Reshaping a nanobody against a cupin domain

The starting design is a nanobody that rests all three of its CDR loops on the target, a cupin type-2 domain-containing protein.

Target sequence: MDIVRAGSHPAMKGPTDWFTGSVKVEMLFNAIDKERVQGANVTFEPGARTAWHTHPLGQTLIVISGLGRVQRWGGPIEEIRPGDVVWFAPGEKHWHGAAPDQAMTHTAIQEVLNGTTVEWMEQVSDAQYGA

Starting nanobody: QVQLVESGGGVVQPGRSLRLSCAASGSFEDAYHIGWYRQAPGKQRELVASIFIPLRSINYADSVKGRFTISRDNSKNTMYLQMNSLKPEDTAVYYCYATSPDEDSDDYEDVIEYWGQGTQVTVSS

Predicted structure:
């Protein structure tokens, strides 16, 4: 049994390659050897968000704090709040991030398939984000 | 003080392959975001391929998907870009890039960015 205490996770800057705005990534656990599941806490500052992307084995979000936005391709923007759980199915193109005036932190959980967890696509424009 | 040095560029015919290398003079183990960017004459620098190492997140520009492969060898402090089926549109200066934490800062936004000097790739008949 191993306990990693809250606040001890190294924080990393989310790359501007597939994030817009300021994003903090803190790994909670990672797939090692036979394991396939990884988890991270991701904090989005107001207006910050991911690019459009898919996950080969899907993605679960658990909102911890703040006010978030999610959208599947072809669907409306939906707000998400602390305690909400979001499931994105394998291959479902989507994005997620914070509201325009409020930060958001969620846990993201996803599985590794053939050495990768995600396929990044185009950035989410200000028009797509803020309509 | 990490220095990044690219090698493996050159002049090749369309359809051929090149392998770029990027050697680091210091510890590459601290880098968590690594990649290759390119700049053609008169254009802005654009992403070619990158890895966010902890998330195992690999990204390729649409124009190179299926033809280019990014990889790394930690034992040699080296990353690679395998470029297959080269096209004239791939002509550019290629730069390697790495991001490490700034160990002197508690702010996650304070990072140290490293860029190579660039290596020329020219694809012409």
């Amino acid at each position: 049994m191993d306990i990693v205490r809250a606040g001890s996770h190294p924080a990393m800057k989310g790359p501007t390659d597939w994030f817009t705005g300021s994003v903090k990534v803190e790994m909670l656990f990672n797939a090692i050897d036979k394991e396939r599941v990884q988890g991270a806490n991701v904090t989005f500052e107001p207006g910050a968000r991911t690019a459009w992307h898919t996950h080969p084995l899907g993605q679960t979000l658990i909102v911890i704090s703040g006010l978030g936005r999610v959208q599947r391709w072809g669907g409306p923007i939906e707000e998400i709040r602390p305690g909400d759980v979001v499931w994105f199915a394998p291959g479902e193109k989507h994005w997620h991030g914070a509201a325009p005036d409020q930060a958001m932190t969620h846990t993201a959980i996803q599985e590794v398939l053939n050495g990768t967890t995600v396929e990044w696509m185009e950035q989410v424009s200000d028009a797509q984000y803020g309509a | 003080q990490v220095q990044l040095v690219e090698s493996g560029g050159g002049v090749v015919q369309p359809g051929r392959s090149l392998r770029l290398s990027c050697a680091a003079s210091g510890s590459f183990e601290d880098a968590y975001h690594i990649g290759w960017y390119r700049q053609a004459p008169g254009k802005q620098r654009e992403l070619v391929a990158s890895i966010f190492i902890p998330l195992r997140s690999i990204n390729y520009a649409d124009s190179v998907k299926g033809r280019f492969t990014i990889s790394r060898d930690n034992s040699k402090n080296t990353m690679y870009l395998q470029m297959n089926s080269l096209k004239p549109e791939d002509t550019a200066v290629y730069y390697c890039y790495a991001t490490s934490p700034d160990e002197d800062s508690d702010d996650y936004e304070d990072v140290i960015e490293y860029w190579g000097q660039g290596t020329q790739v020219t694809v012409s008949s």

Numbering runs sequentially along each chain and follows no antibody scheme. CDR1 meets the target's loop from M12 to D17, and CDR2 lies across the target's W18, V25 and M27, reaching as far as W120. CDR3 covers the target's A11 to K13 and S22 to K24, with framework residues adding contacts nearby. All structures and binding effects here are model predictions, so experiments might show something different.

1. What does Y108N do in CDR3? It is predicted to destabilize the complex, so the starting design stays. The tyrosine lies against the target's A11, M12, K13, V23 and K24, whereas asparagine reaches only K24. A broad ring can cover both nonpolar residues and the hydrocarbon stems of lysines, which a short amide probably cannot.

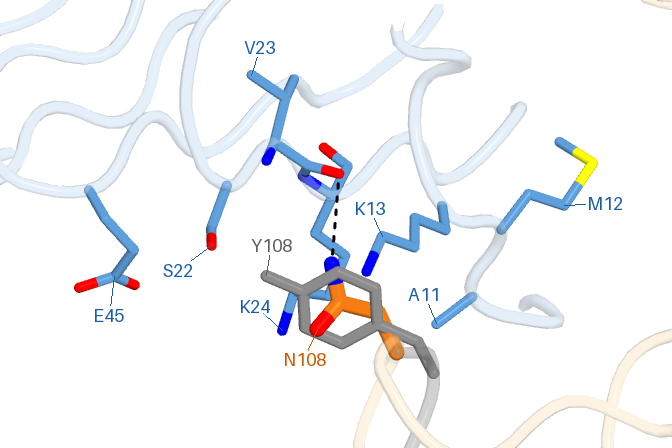
Y108N beside target A11 to K13, S22 to K24 and E45, with the old side chain gray, the new one orange and target residues blue. These views use one predicted model apiece and draw its polar contacts as dashes; the text follows the consensus of the predictions, so the two can differ.

2. How does I58T fare in CDR2? It is predicted to be harmless but no help, and is not kept. Isoleucine only grazes the target's T116 and V118, and threonine makes no lasting contact. There seems to be little to lose at this position.

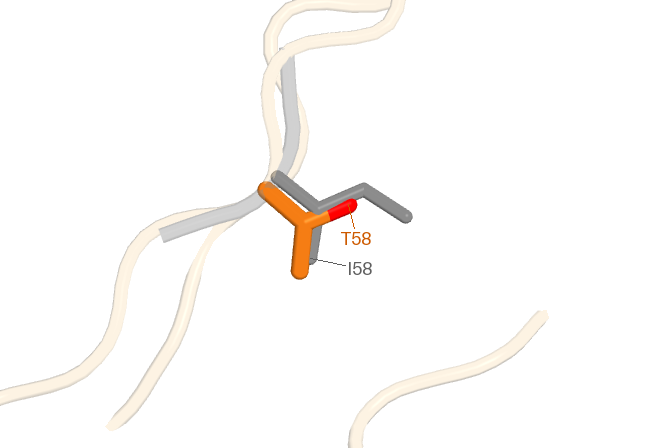
I58T, with no target residue near enough to be drawn.

3. What comes of L55H in CDR2? The design is predicted to bind far worse and is dropped. Leucine rests on the target's M27 while its backbone hydrogen-bonds to T117. With histidine, the nanobody can no longer be placed reliably. A polar ring may suit this largely nonpolar spot poorly.

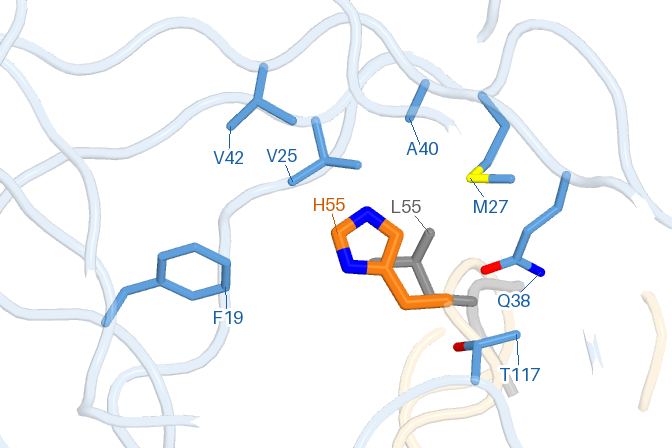
L55H among target F19, V25, M27, Q38, A40, V42 and T117.

4. And R56P, one position along? This is expected to be a stronger binder, and it becomes the best design so far. Arginine lies against the target's A31 and V112 and forms hydrogen bonds with A31 and T116. Proline merely brushes the target's G115, and the binder's L55 loses its contact with M27. The contacts do not explain the gain, though proline may stiffen CDR2 in a useful shape.

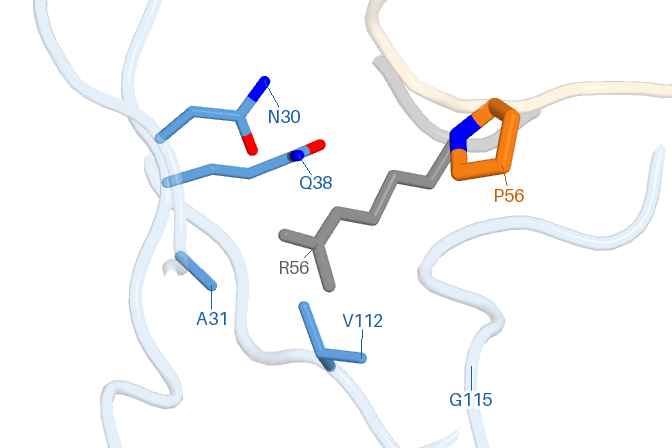
R56P near target N30, A31, Q38, V112 and G115.

5. What happens with Y32T/S57D/Y108V, an edit in each CDR? The set is predicted to be very damaging and is discarded. Before it, the binder's Y32 touches the target's M12 and hydrogen-bonds to the K13 backbone, S57 touches W18 and hydrogen-bonds to W120, and Y108 covers its patch around K24. Afterward, no dependable binding arrangement emerges. Losing both rings and putting a charge beside tryptophans could each contribute.

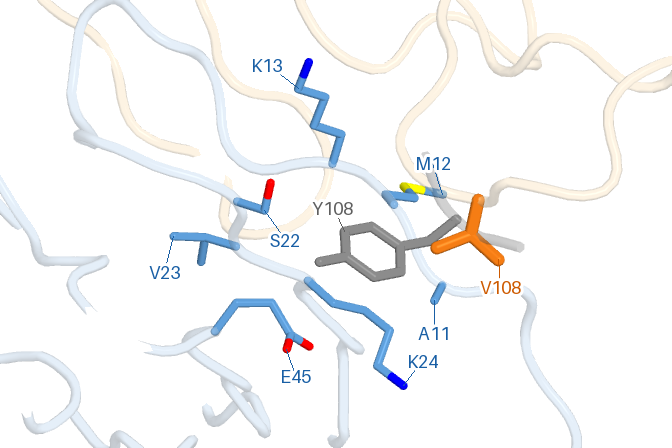
Y108V beside target A11 to K13, S22 to K24 and E45.

6. How does Y32K/H33N/S57E compare with the best design so far? It is expected to be a much weaker binder and is set aside. Besides changing positions 32 and 57, it removes the histidine that sits on the target's P15 and hydrogen-bonds to D17. The new complex is too uncertain to read. CDR1 may miss its rings, but the glutamate could also be responsible.

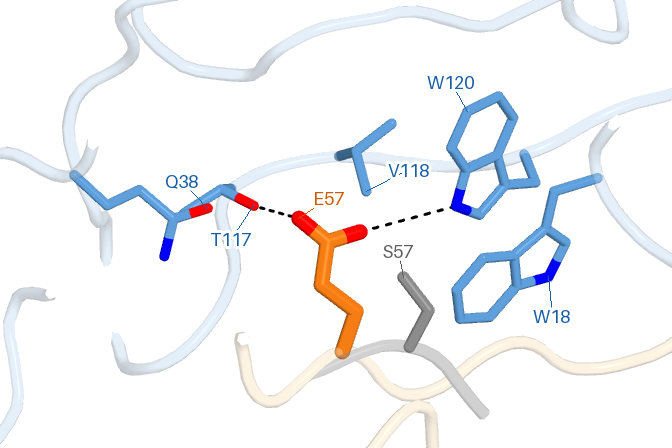
S57E near target W18, Q38, T117, V118 and W120.

7. What is the effect of P54Y in CDR2? It is predicted to destabilize the complex severely, so proline stays. That proline nestles against the target's M12 and M27, and its backbone hydrogen-bonds to N30. The tyrosine version finds no convincing fit. The larger ring may crowd the methionines, or the loop may need proline's rigidity.

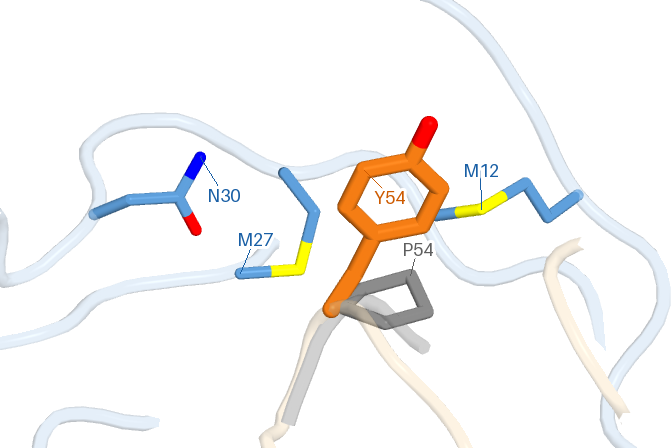
P54Y beside target M12, M27 and N30.

8. Where does H33Y/S57A/I112V lead? The combination is predicted to be advantageous and is carried forward on top of R56P. Like histidine, Y33 touches the target's P15 and hydrogen-bonds to D17, but it also rests against D17. A57 stays on the target's W18 while giving up serine's hydrogen bond to W120, and the binder's position 112 has no regular contact either way. The fuller fit at position 33 is a plausible cause, though these edits are not tested separately.

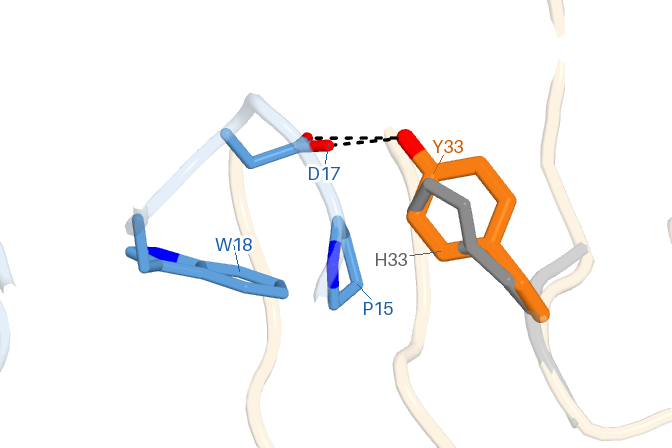
H33Y beside target P15, D17 and W18.

9. What about Y33T/F52Y/E109Y? This design is predicted to bind much worse and is not kept. It replaces the tyrosine on the target's P15 and D17, the phenylalanine on P15, W18 and V25, and the glutamate that pairs with K13 and hydrogen-bonds to S22. No trustworthy placement results. Threonine may be too short at 33, and a hydroxyl at 52 may be awkward among nonpolar neighbors.

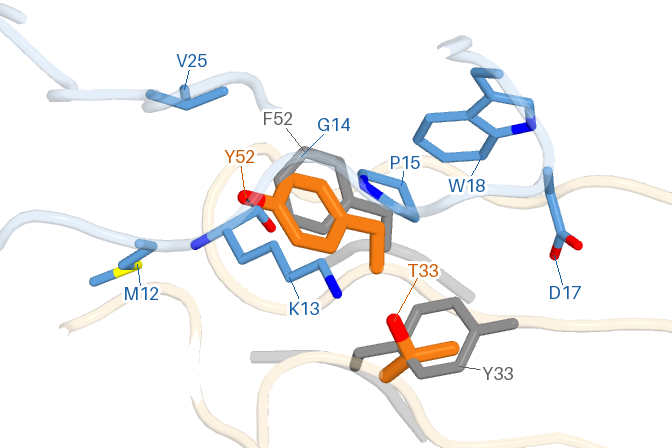
F52Y and Y33T near target M12 to P15, D17, W18 and V25.

10. How does CDR2 take S50R/A57Q/I58F? The edits are predicted to be very harmful and are discarded. The binder's S50 hydrogen-bonds to the target's D17, A57 sits on W18, and I58 skims that same tryptophan. With all three enlarged, the binding position becomes uncertain. Arginine could in principle pair with D17, but there may be too little room for this much bulk.

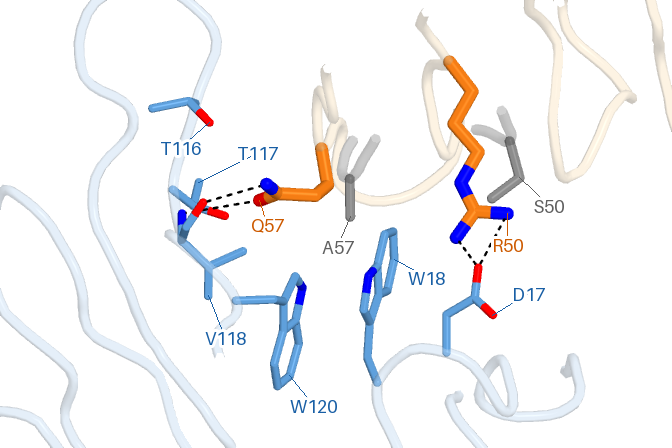
A57Q and S50R near target D17, W18, T116 to V118 and W120.

11. What follows from Y32R/S50A/A57G? A far weaker binder is expected, and the best design so far is unchanged. The edits remove the ring on the target's M12, a hydroxyl bonded to D17 and the methyl group on W18. No reliable complex is predicted, so the cost cannot be divided among them.

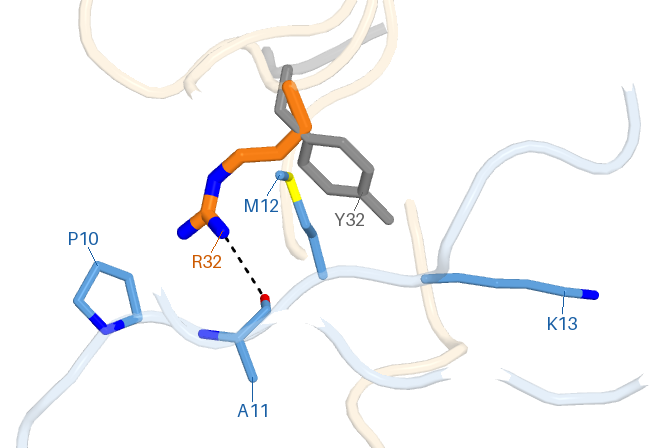
Y32R beside target P10, A11, M12 and K13.

12. What does Y33G do on its own? It is predicted to be highly damaging and is dropped. Glycine has no side chain to cover the target's P15 or hydrogen-bond to D17, and the nanobody loses any well-defined placement. This single edit suggests that position 33 is an anchor, although added flexibility may also matter.

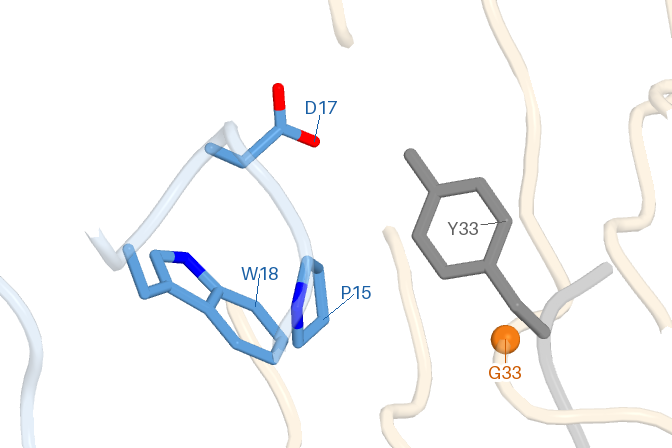
Y33G beside target P15, D17 and W18.

13. How does Y33L/L55F/Y108D turn out? It is predicted to bind far worse and is set aside. The nanobody shifts, and F55 lies against the target's M12, W18, F19, V118 and W120, where leucine offered just a backbone hydrogen bond to Q38. However, L33 and D108 lose steady contact with the target, and the binder's Y32 and S50 lose their hydrogen bonds. The new packing apparently cannot make up for the lost anchors.

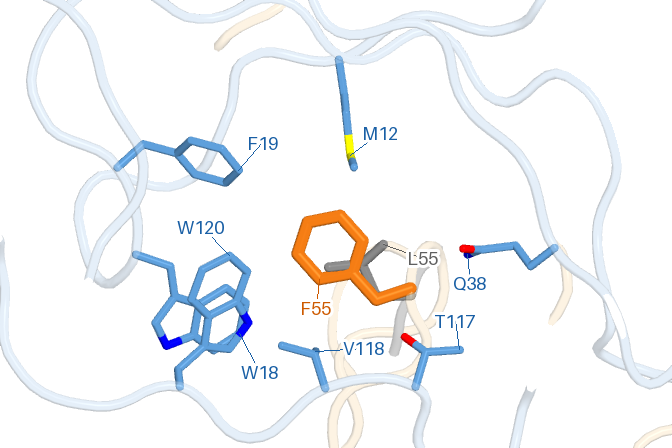
L55F among target M12, W18, F19, Q38, T117, V118 and W120.

14. What is the result of E29D/E103P/E109R? The set is predicted to stabilize the complex and joins the earlier kept edits in the best design so far. Binder positions 29 and 103 have no steady contact before or after. At 109, glutamate's salt bridge to the target's K13 and hydrogen bond to S22 give way to an arginine salt bridge with E45. That pairing may be better placed, but proline could also help by stiffening CDR3.

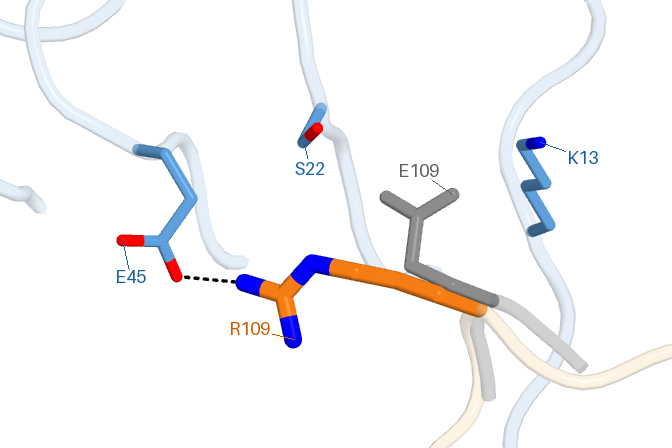
E109R near target K13, S22 and E45.

15. How does Y33I/S50V/Y108W perform? It is predicted to be very harmful and is not kept. W108 covers much the same target patch as tyrosine, trading M12 for S22. I33 still touches the target's P15 and V50 meets W18, but neither can hydrogen-bond to D17, and the binder's N59 also lets go of it. Depriving that carboxylate of its partners is a likely cost.

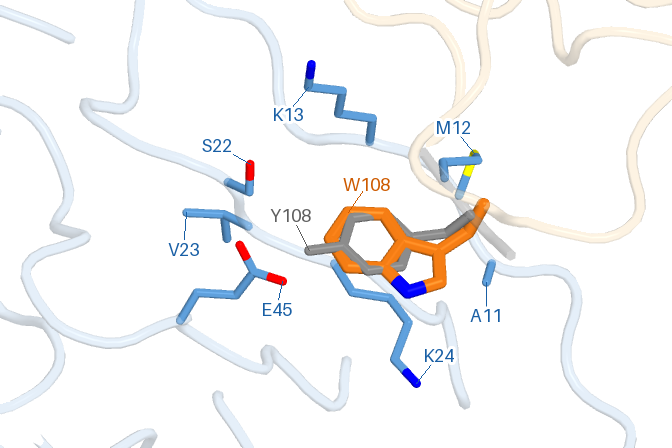
Y108W beside target A11 to K13, S22 to K24 and E45.

16. What changes with I58D/Y108N/R109Q? The design is expected to be a much weaker binder and is dropped. Position 58 still only grazes the target's W18. N108 touches K24 and hydrogen-bonds to the V23 backbone but abandons A11 to K13, while Q109 loses the link to E45. The binder's F52 also leaves V25. As in round 1, asparagine seems a poor substitute for the ring, though other edits may share the blame here.

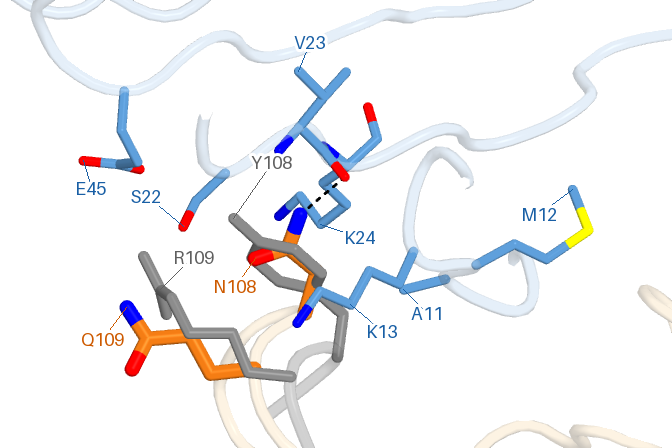
Y108N and R109Q near target A11 to K13, S22 to K24 and E45.

17. What does Y32Q do in CDR1? It is predicted to destabilize the complex greatly, so tyrosine stays. Glutamine still touches the target's M12 but misses the hydrogen bond to the K13 backbone. Elsewhere, the binder's F52 loses V25 and R109 loses E45, which suggests that the tyrosine helps seat the whole nanobody.

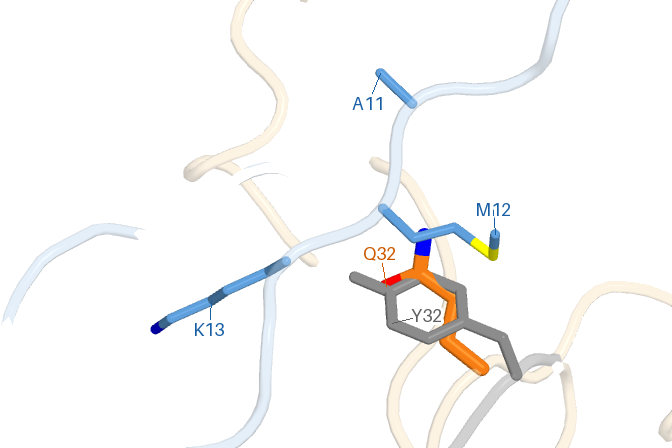
Y32Q beside target A11, M12 and K13.

The best design overall comes from round 14 and carries E29D/H33Y/R56P/S57A/E103P/E109R/I112V. It is predicted to bind far better than the starting design, with a confidently modelled interface.

Final nanobody: QVQLVESGGGVVQPGRSLRLSCAASGSFDDAYYIGWYRQAPGKQRELVASIFIPLPAINYADSVKGRFTISRDNSKNTMYLQMNSLKPEDTAVYYCYATSPDPDSDDYRDVVEYWGQGTQVTVSS

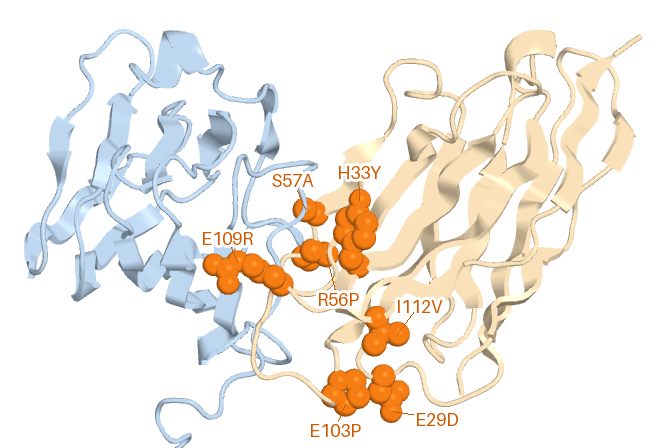
The whole final complex, with the target pale blue, the binder pale orange and side chains that differ from the start as orange spheres.

The predictions favor a binder that lays aromatic rings along the target's A11 to W18 loop. Y32 covers M12 and bonds to the K13 backbone, Y33 covers P15, F52 meets P15, W18 and V25, and Y108 spans A11 to K13, V23 and K24. The target's D17 appears to want hydrogen-bond donors, supplied by the binder's Y33, S50 and N59.

In CDR2, the predictions favor prolines at 54 and 56 and leucine over histidine at 55. A small alanine at 57 against the target's W18 and an arginine at 109 facing E45 also belong to the best design, though each arrives with other edits. The changes to avoid are swapping the tyrosines at 32, 33 or 108 for smaller or nonaromatic residues, stripping D17 of its partners and, more tentatively, crowding the target's W18 with bulky or charged side chains.